Engineer: This site mixes exposed hydrophobic side chains with charged groups and open backbone, so a binder must cover greasy surface without stranding polar atoms. The target is a DNA primase/polymerase bifunctional N-terminal domain-containing protein, and the binder is an antibody Fv.

Target sequence: MSGTKTPAGWLASVAPDPEACRRQWERDPHGIALLPAGRAWDVLIVPSRLGYPTLDVLTRVLDRPGPVLADFGDARTGFFVPPGTAARWLGTGIRTAGYGTWIVVPHPGRVATGGIRWLVPPDGSGTLTDPALLELALHEAAAGPAPDGPAR

Starting design: VH: QVQLQQSGPRLVRPSQTLSLTCAISGDSVSNNLILWSWIRQSPSRGLEWLGRTYGNAPDYDDYAVSVKSRITVNPDTSRNQFTLQLNSVTPEDTALYYCAREAIVNPWGVTPFDYWGQGTLVTVSS VL: QSALTQPASVSGSPGQSITISCTGTSSDVGNIQDVSWYQQHPDKAPKVLLYEDSKRPSGVSSRFSGSKSGNTASLTISGLQAEDQADYHCSSDLGSANIVFGGGTKLTVL

Predicted complex (target, then binder):
């Protein structure tokens, strides 16, 4: 078999009890579980007005970015990055989730029924978005396209 | 309907261990969407978060740097409660101690302390 | 300073509006995120009023509102009532299991 875990198995691997995590996804009405950041990944969180264009930039330069999570209720987007990134991030206006932060994640293979959804689900390989590339993508997205109309 | 009921001694001598219990009704200490915390309050430091537990997984507990070497928070599923142990206390540990529930209501981190115990004033004195 | 700064006291008359500020340090690692506010009456435990800067839990009066601009969060109480006389605390998670509270603000209703 491959060394790549299933998407759910990869996410559940950071839980204290991965089997309890799988059961939590099955039992919860919205299919969510609580997972600790800072062990296998950190999350950088931006307003979705910035996050969606940032993801567009990343998808133009990468075959597949690392996991990306959106909260449509509060209009925030989270980019999964290597652990330790949150502690070293100096950009203003960026919320970080690193060691000591617990985040809510939906099951990666289930059709989402709540406001929290995967824009880019994990693929089980452990691929994460490179922080330097994410920073460049954030800057490009913040500059915006030309205002002359829908040329692009 | 969630209620947190505290118990424990109110006087502890220096160098001893402070031990407090928080009994939970209307929720489970093993609830996989909840973190369970201890917070203390003193005139000199105000409210101070001490630490939290997640289920029965000690390696996943988090503690404030100021007390990390002396603190343990232990869940007890059979009694539906969690305890605070603070070792080697000094008069600086004199405070009003609260247990509290952290309900995670957004995906991006710790959310408010939505239910609190009644408080236990602990005096550390000879 | 290491955490969140609040004024020590504020006062107002019944029917007035008042605002309590909560400011993080100028250090970038101390920037406030998703501020919560707690009301504490004498000899009582704190009670959550607001979370995520401005959201009210069920059962909290719409007289309590919140906002955040830059590194300063604000709690506004409109239509002051005698029972609003209490201590008010802000809180934020600064990352790395660093949950902090402001020093507290005593509100006096005159």
């Amino acid at each position: 078999m491959s060394g790549t875990k299933t998407p759910a198995g990869w996410l559940a691997s950071v839980a204290p009890d991965p089997e309890a995590c799988r059961r939590q996804w099955e039992r919860d009405p919205h299919g969510i579980a609580l997972l600790p950041a800072g062990r296998a990944w950190d999350v950088l969180i931006v307003p979705s007005r910035l996050g969606y264009p940032t993801l567009d930039v990343l998808t133009r330069v990468l075959d597949r970015p690392g996991p990306v999570l959106a909260d449509f209720g509060d209009a925030r987007t989270g980019f999964f990055v290597p652990p330790g990134t949150a502690a070293r991030w100096l950009g203003t206006g960026i919320r970080t989730a690193g060691y000591g932060t617990w985040i809510v994640v939906p099951h990666p293979g289930r059709v989402a029924t709540g406001g929290i959804r995967w824009l880019v689900p994990p693929d089980g390989s452990g691929t994460l978005t490179d922080p330097a590339l994410l920073e460049l993508a954030l800057h490009e997205a913040a500059a915006g396209p030309a205002p002359d109309g829908p040329a692009r | 309907q969630v209620q947190l009921q505290q118990s424990g001694p109110r006087l502890v001598r220096p160098s001893q261990t402070l031990s407090l219990t928080c009994a939970i009704s209307g929720d489970s200490v093993s609830n996989n969407l909840i973190l369970w915390s201890w917070i203390r309050q003193s005139p000199s430091r105000g409210l101070e978060w001490l630490g939290r537990t997640y289920g029965n997984a000690p390696d996943y507990d988090d503690y404030a740097v100021s007390v990390k070497s002396r603190i343990t928070v232990n869940p007890d599923t059979s009694r539906n409660q969690f305890t605070l142990q603070l070792n080697s206390v000094t008069p600086e540990d004199t405070a009003l101690y609260y247990c509290a529930r952290e309900a995670i209501v957004n995906p991006w981190g710790v959310t408010p302390f939505d239910y609190w115990g009644q408080g236990t004033l602990v005096t550390v004195s000879s | 300073q290491s955490a969140l700064t609040q004024p020590a006291s504020v006062s107002g008359s019944p029917g007035q509006s008042i605002t309590i500020s909560c400011t993080g340090t100028s250090s970038d690692v101390g920037n406030i995120q998703d501020v919560s506010w707690y009301q504490q009456h004498p000899d009582k435990a704190p009670k959550v009023l607001l979370y995520e800067d401005s959201k009210r839990p069920s059962g909290v009066s719409s007289r309590f509102s919140g906002s955040k601009s830059g590194n300063t969060a604000s709690l506004t109480i409109s239509g002051l009532q005698a029972e609003d006389q209490a201590d008010y605390h802000c809180s934020s998670d600064l990352g790395s299991a660093n949950i902090v509270f402001g020093g507290g603000t005593k509100l006096t209703v005159l």

Analyst: All structures and binding effects here are computed, with none measured experimentally. Numbering runs sequentially along each chain, without an antibody scheme. Binder residues carry VH or VL; all others belong to the target.

Engineer: The starting design is the running best. What is the verdict on VH p.Tyr54Phe/VL p.Ser96Ile: tighter, looser or the same?

Analyst: Much looser, by prediction. In CDR-H2, VH Tyr54 lies against target Pro16, Leu34 and Trp102, whereas phenylalanine, lacking the hydroxyl, keeps only Leu34. In CDR-L3, isoleucine loses serine's backbone hydrogen bond with target Tyr99. Either loss could be responsible.

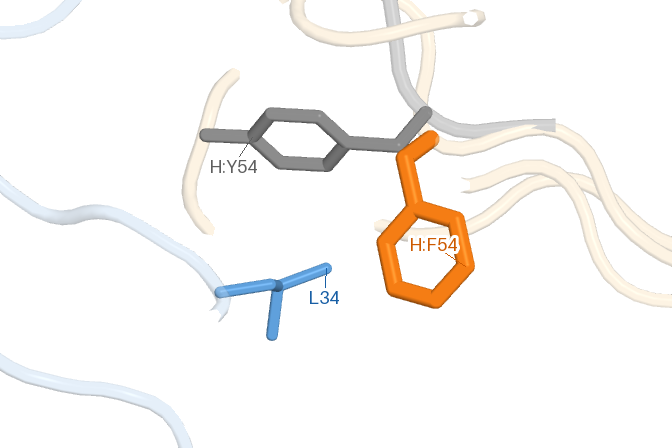
VH p.Tyr54Phe beside target Leu34, with the old binder overlaid on the new pose, the old side chain gray, the new orange and the target blue. Here and below, any dashes link polar atoms that lie close in one sampled model; the text counts only contacts that most of the models share.

Engineer: Does VH p.Asn32Ser/VL p.Ser96Val give better affinity than the running best?

Analyst: No, poorer predicted affinity. VH position 32, in CDR-H1, trades contact with target Gln24 for a hydrogen bond to Asp28. VL Val96 loses the Tyr99 backbone bond, as isoleucine does, suggesting that beta-branching suits this loop poorly.

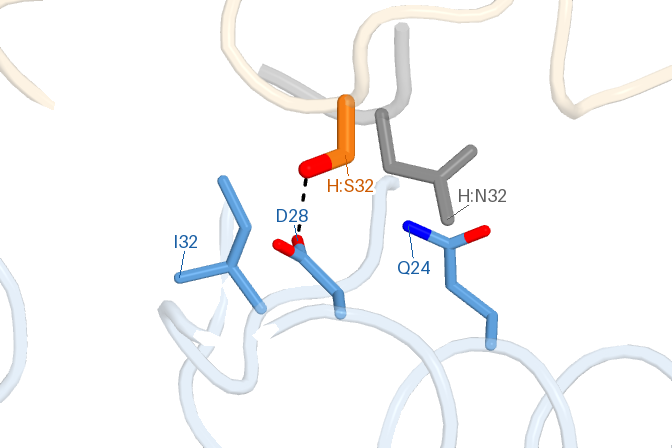
VH p.Asn32Ser near target Gln24, Asp28 and Ile32, with the old binder overlaid.

Engineer: Categorise VH p.Tyr60Trp/p.Trp108Glu: affinity-enhancing, reducing or neutral.

Analyst: Affinity-reducing in the model. In CDR-H2, tryptophan loses tyrosine's hydrogen bond to the target Val14 backbone and its contact with Ala15. In CDR-H3, VH Trp108 nestles among target Ile45, Leu69, Asp71, Arg76 and Gly78. Glutamate finds no stable partner, plausibly because that pocket is partly hydrophobic and already holds an acid.

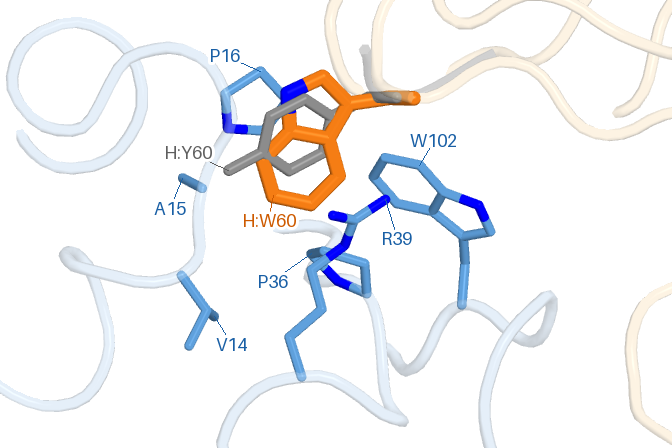
VH p.Tyr60Trp with target Val14, Ala15, Pro16, Pro36, Arg39 and Trp102.

Engineer: Is VL p.Asp34Glu/p.Ala97His predicted to improve on the running best?

Analyst: No, roughly equal, so neither mutation is kept. The longer CDR-L1 acid preserves the salt bridges to target Arg76 and Arg95, suggesting some latitude in length. In CDR-L3, histidine touches target Tyr99 where alanine touches Gly100.

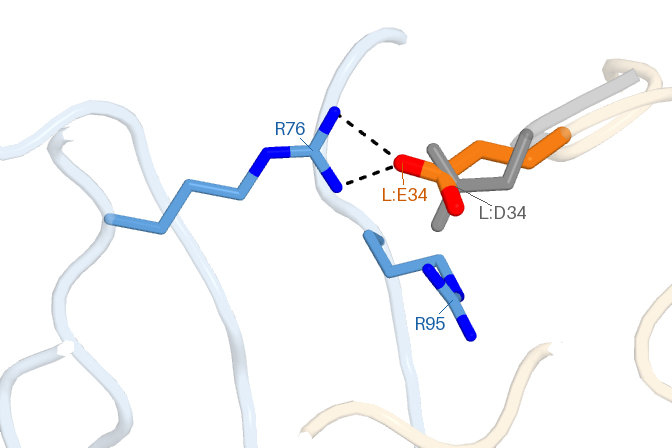
VL p.Asp34Glu with target Arg76 and Arg95.

Engineer: Predict the consequence of VH p.Asn32Ser/p.Tyr60Ser for target engagement.

Analyst: Probably weaker engagement. VH Ser32 stays against target Gln24 and adds a hydrogen bond to it. VH Ser60 keeps only Trp102, giving up Val14, Ala15, Pro16, Pro36 and Arg39. Removing the ring from that broad patch seems the likelier cause.

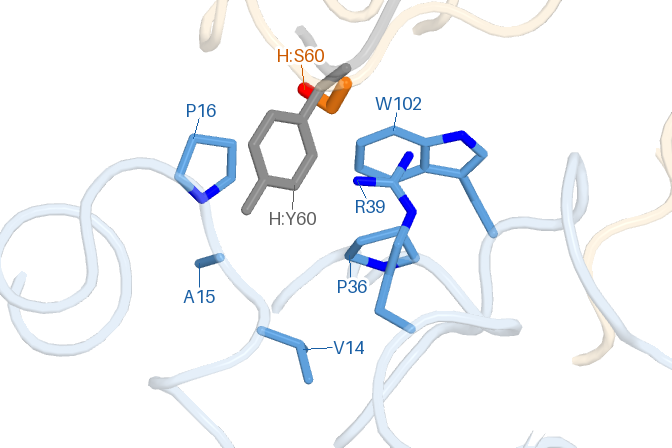
VH p.Tyr60Ser with target Val14, Ala15, Pro16, Pro36, Arg39 and Trp102.

Engineer: After VH p.Trp108Arg/VL p.Ala97His, does the binder attach better?

Analyst: No, it is predicted to attach about as before. Arginine gives up tryptophan's pocket and merely grazes target Gly73, while histidine again meets Tyr99. The pose shifts, and VH Pro107 loses its backbone bond with target Val104. New contacts with Gln24, His30 and Gly100 may compensate, but do not clearly explain the tie. The starting design stays.

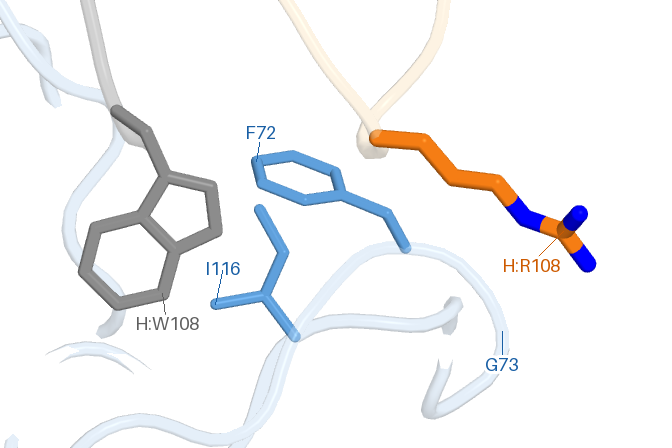
VH p.Trp108Arg near target Phe72, Gly73 and Ile116, with the old binder overlaid.

Engineer: Give a verdict on VH p.Asp59Glu/p.Tyr60Val/p.Pro107Leu/p.Trp108Phe.

Analyst: Far looser predicted binding. These mutations alter CDR-H2 over target Pro16 and Trp102 together with CDR-H3 over Asp71 and Val104. The resulting placement is too uncertain to assign contacts or blame.

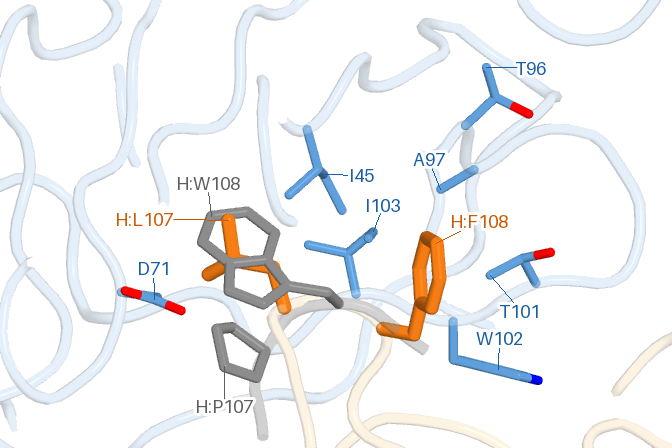
VH p.Pro107Leu/p.Trp108Phe with target residues including Ile45, Asp71 and Trp102.

Engineer: Does VH p.Ile34His/VL p.Ser96Glu bring better affinity?

Analyst: No, about equal predicted affinity, and neither is retained. VH position 34, in CDR-H1, goes from marginal contact to nothing stable. VL Glu96 reaches target Ala87 and preserves the Tyr99 backbone bond, so that bond does not require serine.

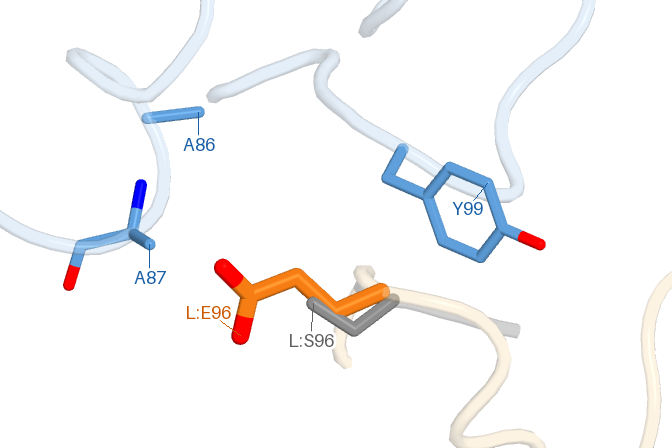
VL p.Ser96Glu with target Ala86, Ala87 and Tyr99.

Engineer: How would you categorise VH p.Asp59Gly/p.Ile104Val?

Analyst: Affinity-enhancing by prediction, making this mutant the running best. Glycine removes a glancing CDR-H2 contact with target Arg39. In CDR-H3, the smaller valine keeps target Leu34 but loses target Val104. Meanwhile VH Trp108 gains Ile116, and VL Ala97 forms a backbone bond with Tyr99. Smaller residues may let the loops settle better, though neither mutation can take sole credit.

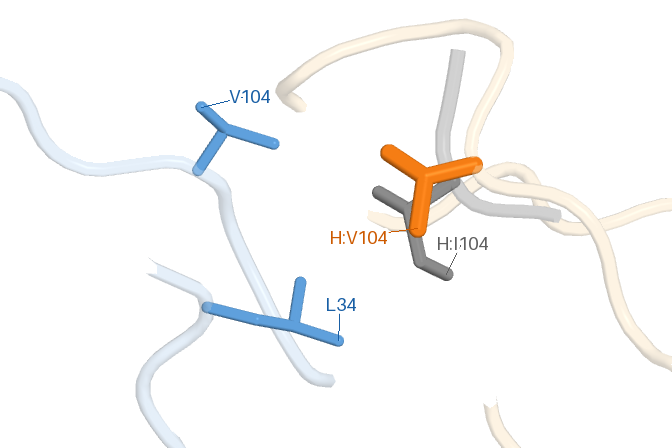
VH p.Ile104Val with target Leu34 and Val104.

Engineer: Is VH p.Leu33Ile/p.Arg52Tyr an improvement on that running best?

Analyst: No, a large predicted step backward. VH position 33, in CDR-H1, loses already faint contacts. In CDR-H2, arginine's hydrogen bond to the target Gly100 backbone gives way to tyrosine bonding with Trp102. VH Asp62, in the framework, loses its own bond to Trp102, and VH Tyr60 loses Val14 and Ala15. The new bond may come at the expense of an existing network.

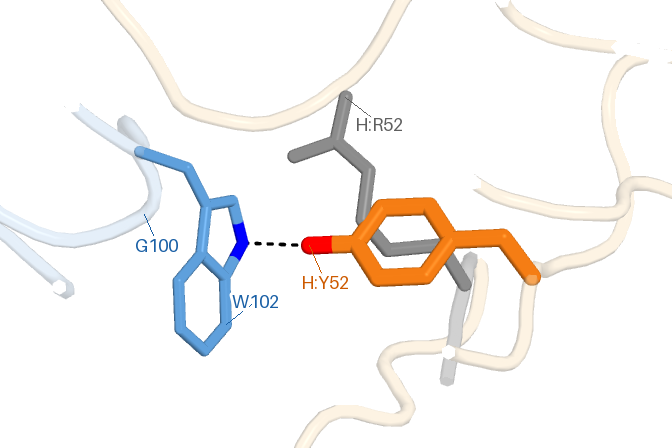
VH p.Arg52Tyr with target Gly100 and Trp102.

Engineer: What does VH p.Tyr60Arg/VL p.Asn31Asp mean for engagement?

Analyst: Much weaker engagement is expected. Arginine abandons tyrosine's broad patch and sits against target Arg39, where like charges presumably repel. In CDR-L1, aspartate replaces slight contacts with a salt bridge to target Arg49, but the VL backbone bonds to Tyr99 disappear, as does the bridge from VL Asp34 to Arg95.

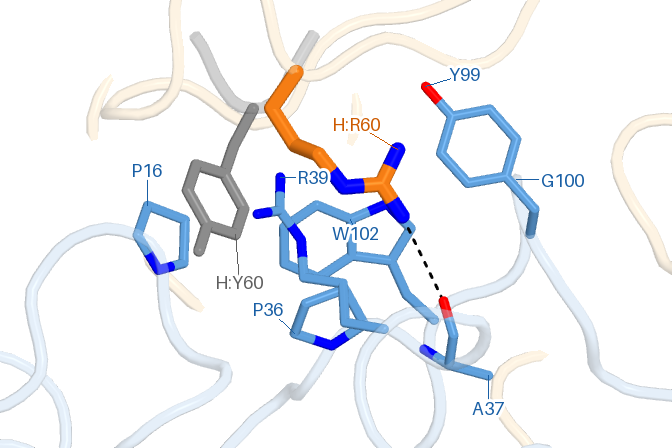
VH p.Tyr60Arg with target residues including Pro16, Pro36, Arg39 and Trp102.

Engineer: Does the binder attach better after VH p.Leu35Ala/VL p.Gly95Val?

Analyst: No, far less well in the model. In CDR-H1, leucine covers target Leu34 and Trp102, which alanine fails to reach. In CDR-L3, valine meets Ala87, whereas glycine only brushes Tyr99. VH Arg52 and VH Tyr60 also lose their bonds to target backbone. A gap over the hydrophobic patch could hurt, as could losing glycine's flexibility.

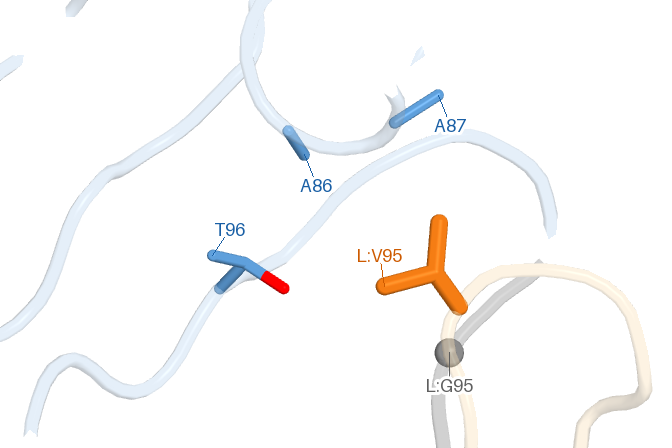
VL p.Gly95Val with target Ala86, Ala87 and Thr96.

Engineer: Tighter, looser or the same for VH p.Asn31Arg/p.Leu33Phe/p.Leu35Phe/VL p.Asn31Arg?

Analyst: Tighter, by prediction, and all four enter the running best. Where leucine only skims the surface, VH Phe33 lies across target Ile32, Ala33, Leu34 and Val104. VH Phe35 retains Leu34 and Trp102, and neither arginine has a lasting partner. Better hydrophobic coverage plausibly outweighs losses in CDR-H2, including the bond from VH Tyr60 to Val14, although no mutation is isolated.

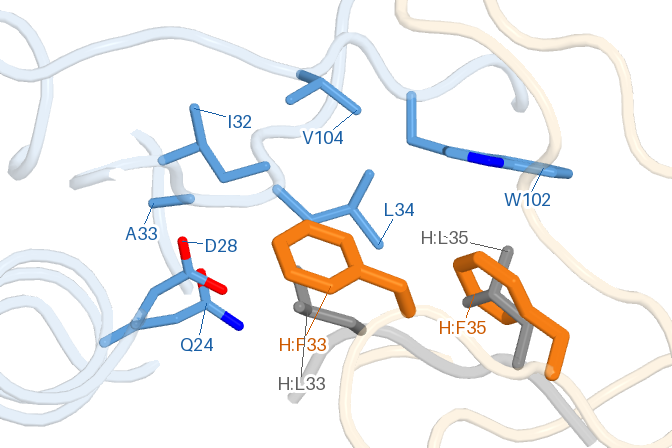
VH p.Leu33Phe/p.Leu35Phe with target residues including Ile32, Ala33, Leu34, Trp102 and Val104.

Engineer: Does VH p.Phe35Ile/p.Arg52Val/VL p.Ser27Trp/p.Gln33Asp give better affinity?

Analyst: No, much poorer computed affinity. VH Ile35 still meets target Leu34 and Trp102, but VH Val52 loses the Gly100 bond. In CDR-L1, VL position 27 remains without a stable partner, while VL Asp33 trades glutamine's bond to the Thr96 backbone for a salt bridge with Arg76. VL Ala97 also loses its Tyr99 bond. The added charge pair apparently cannot offset these losses.

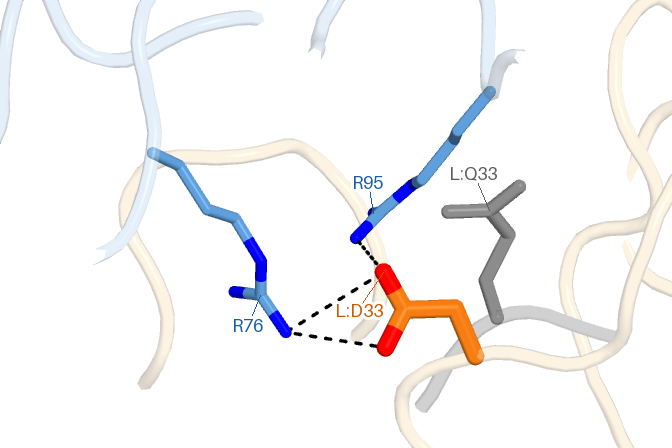
VL p.Gln33Asp near target Arg76 and Arg95, with the old binder overlaid.

Engineer: Categorise the effect of VH p.Asn32Ser/p.Ala57Asp.

Analyst: Affinity-enhancing in the model, so both join the running best. In CDR-H2, alanine scarcely reaches target Ala20, whereas aspartate contacts Pro16, Asp17 and Ala20 and hydrogen-bonds to the Asp17 backbone, despite the nearby like charge. VH Ser32 still touches Gln24 but loses asparagine's hydrogen bond. That serine also appears in two losing mutants, which points toward aspartate without proving it.

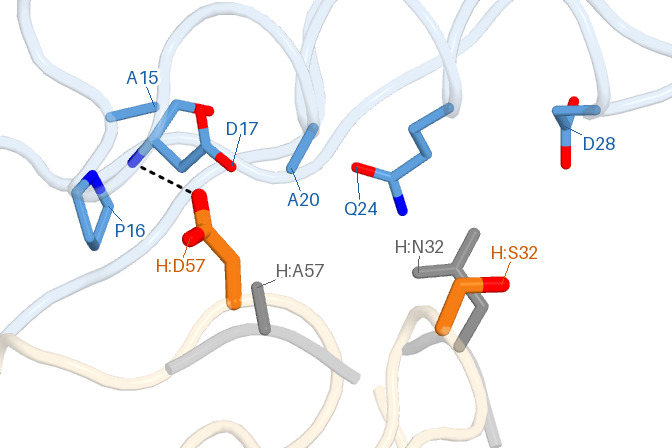
VH p.Asn32Ser/p.Ala57Asp with target residues including Pro16, Asp17, Ala20 and Gln24.

Engineer: Is VH p.Pro107Asn/VL p.Arg31Gln predicted to be an improvement?

Analyst: No, roughly equal, and the running best stands. In CDR-H3, asparagine keeps proline's contacts with target Val104 and Ile116, including the Val104 backbone bond. It adds a hydrogen bond to Asp71, which may only repay the cost of shedding water. VH Tyr60 loses Trp102, and VL position 31 stays peripheral.

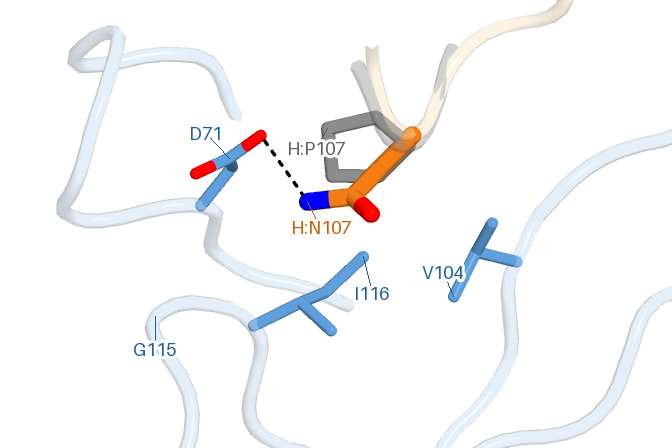
VH p.Pro107Asn with target Asp71, Val104, Gly115 and Ile116.

Engineer: Which design is best overall?

Analyst: The one carrying VH p.Asn31Arg/p.Asn32Ser/p.Leu33Phe/p.Leu35Phe/p.Ala57Asp/p.Asp59Gly/p.Ile104Val and VL p.Asn31Arg. Its predicted binding is far better than the starting design's, with a confidently modelled interface.

Final design: VH: QVQLQQSGPRLVRPSQTLSLTCAISGDSVSRSFIFWSWIRQSPSRGLEWLGRTYGNDPGYDDYAVSVKSRITVNPDTSRNQFTLQLNSVTPEDTALYYCAREAVVNPWGVTPFDYWGQGTLVTVSS VL: QSALTQPASVSGSPGQSITISCTGTSSDVGRIQDVSWYQQHPDKAPKVLLYEDSKRPSGVSSRFSGSKSGNTASLTISGLQAEDQADYHCSSDLGSANIVFGGGTKLTVL

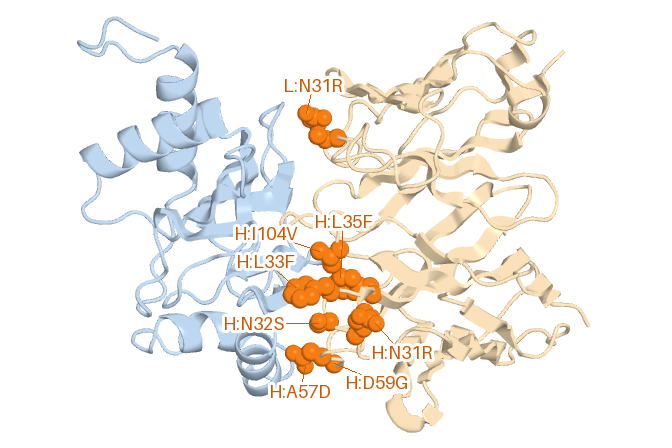
The final complex, with the target pale blue, the binder pale orange and side chains that differ from the start as orange spheres.

Engineer: What does this target want from a binder?

Analyst: The predictions favor hydrophobic cover around target Leu34 and Trp102, supplied by aromatic VH Phe33, VH Phe35 and VH Tyr54 alongside compact VH Val104. They favor tyrosine at VH 60, spanning Pro16, Pro36 and Arg39; every mutant replacing it fares worse. VH Trp108 fills the pocket by Ile45 and Leu69, although an arginine mutant ties in a shifted pose.

Around that core, they favor hydrogen bonds to target backbone: VH Arg52 to Gly100, VH Asp57 to Asp17, proline or asparagine at VH 107 to Val104, VL Gln33 to Thr96, and CDR-L3 to Tyr99. Acids complete the interface, with VL Asp34 pairing with Arg76, VL Asp93 with Arg95, and VH Asp62 bonding to Trp102.

Because the mutations come in groups, the warnings are inferences. The predictions disfavor positive charge at VH 60, replacing VH Arg52, shrinking VH 35 to alanine, removing the VH Tyr54 hydroxyl, glutamate at VH 108, and beta-branched residues at VL 95 or VL 96.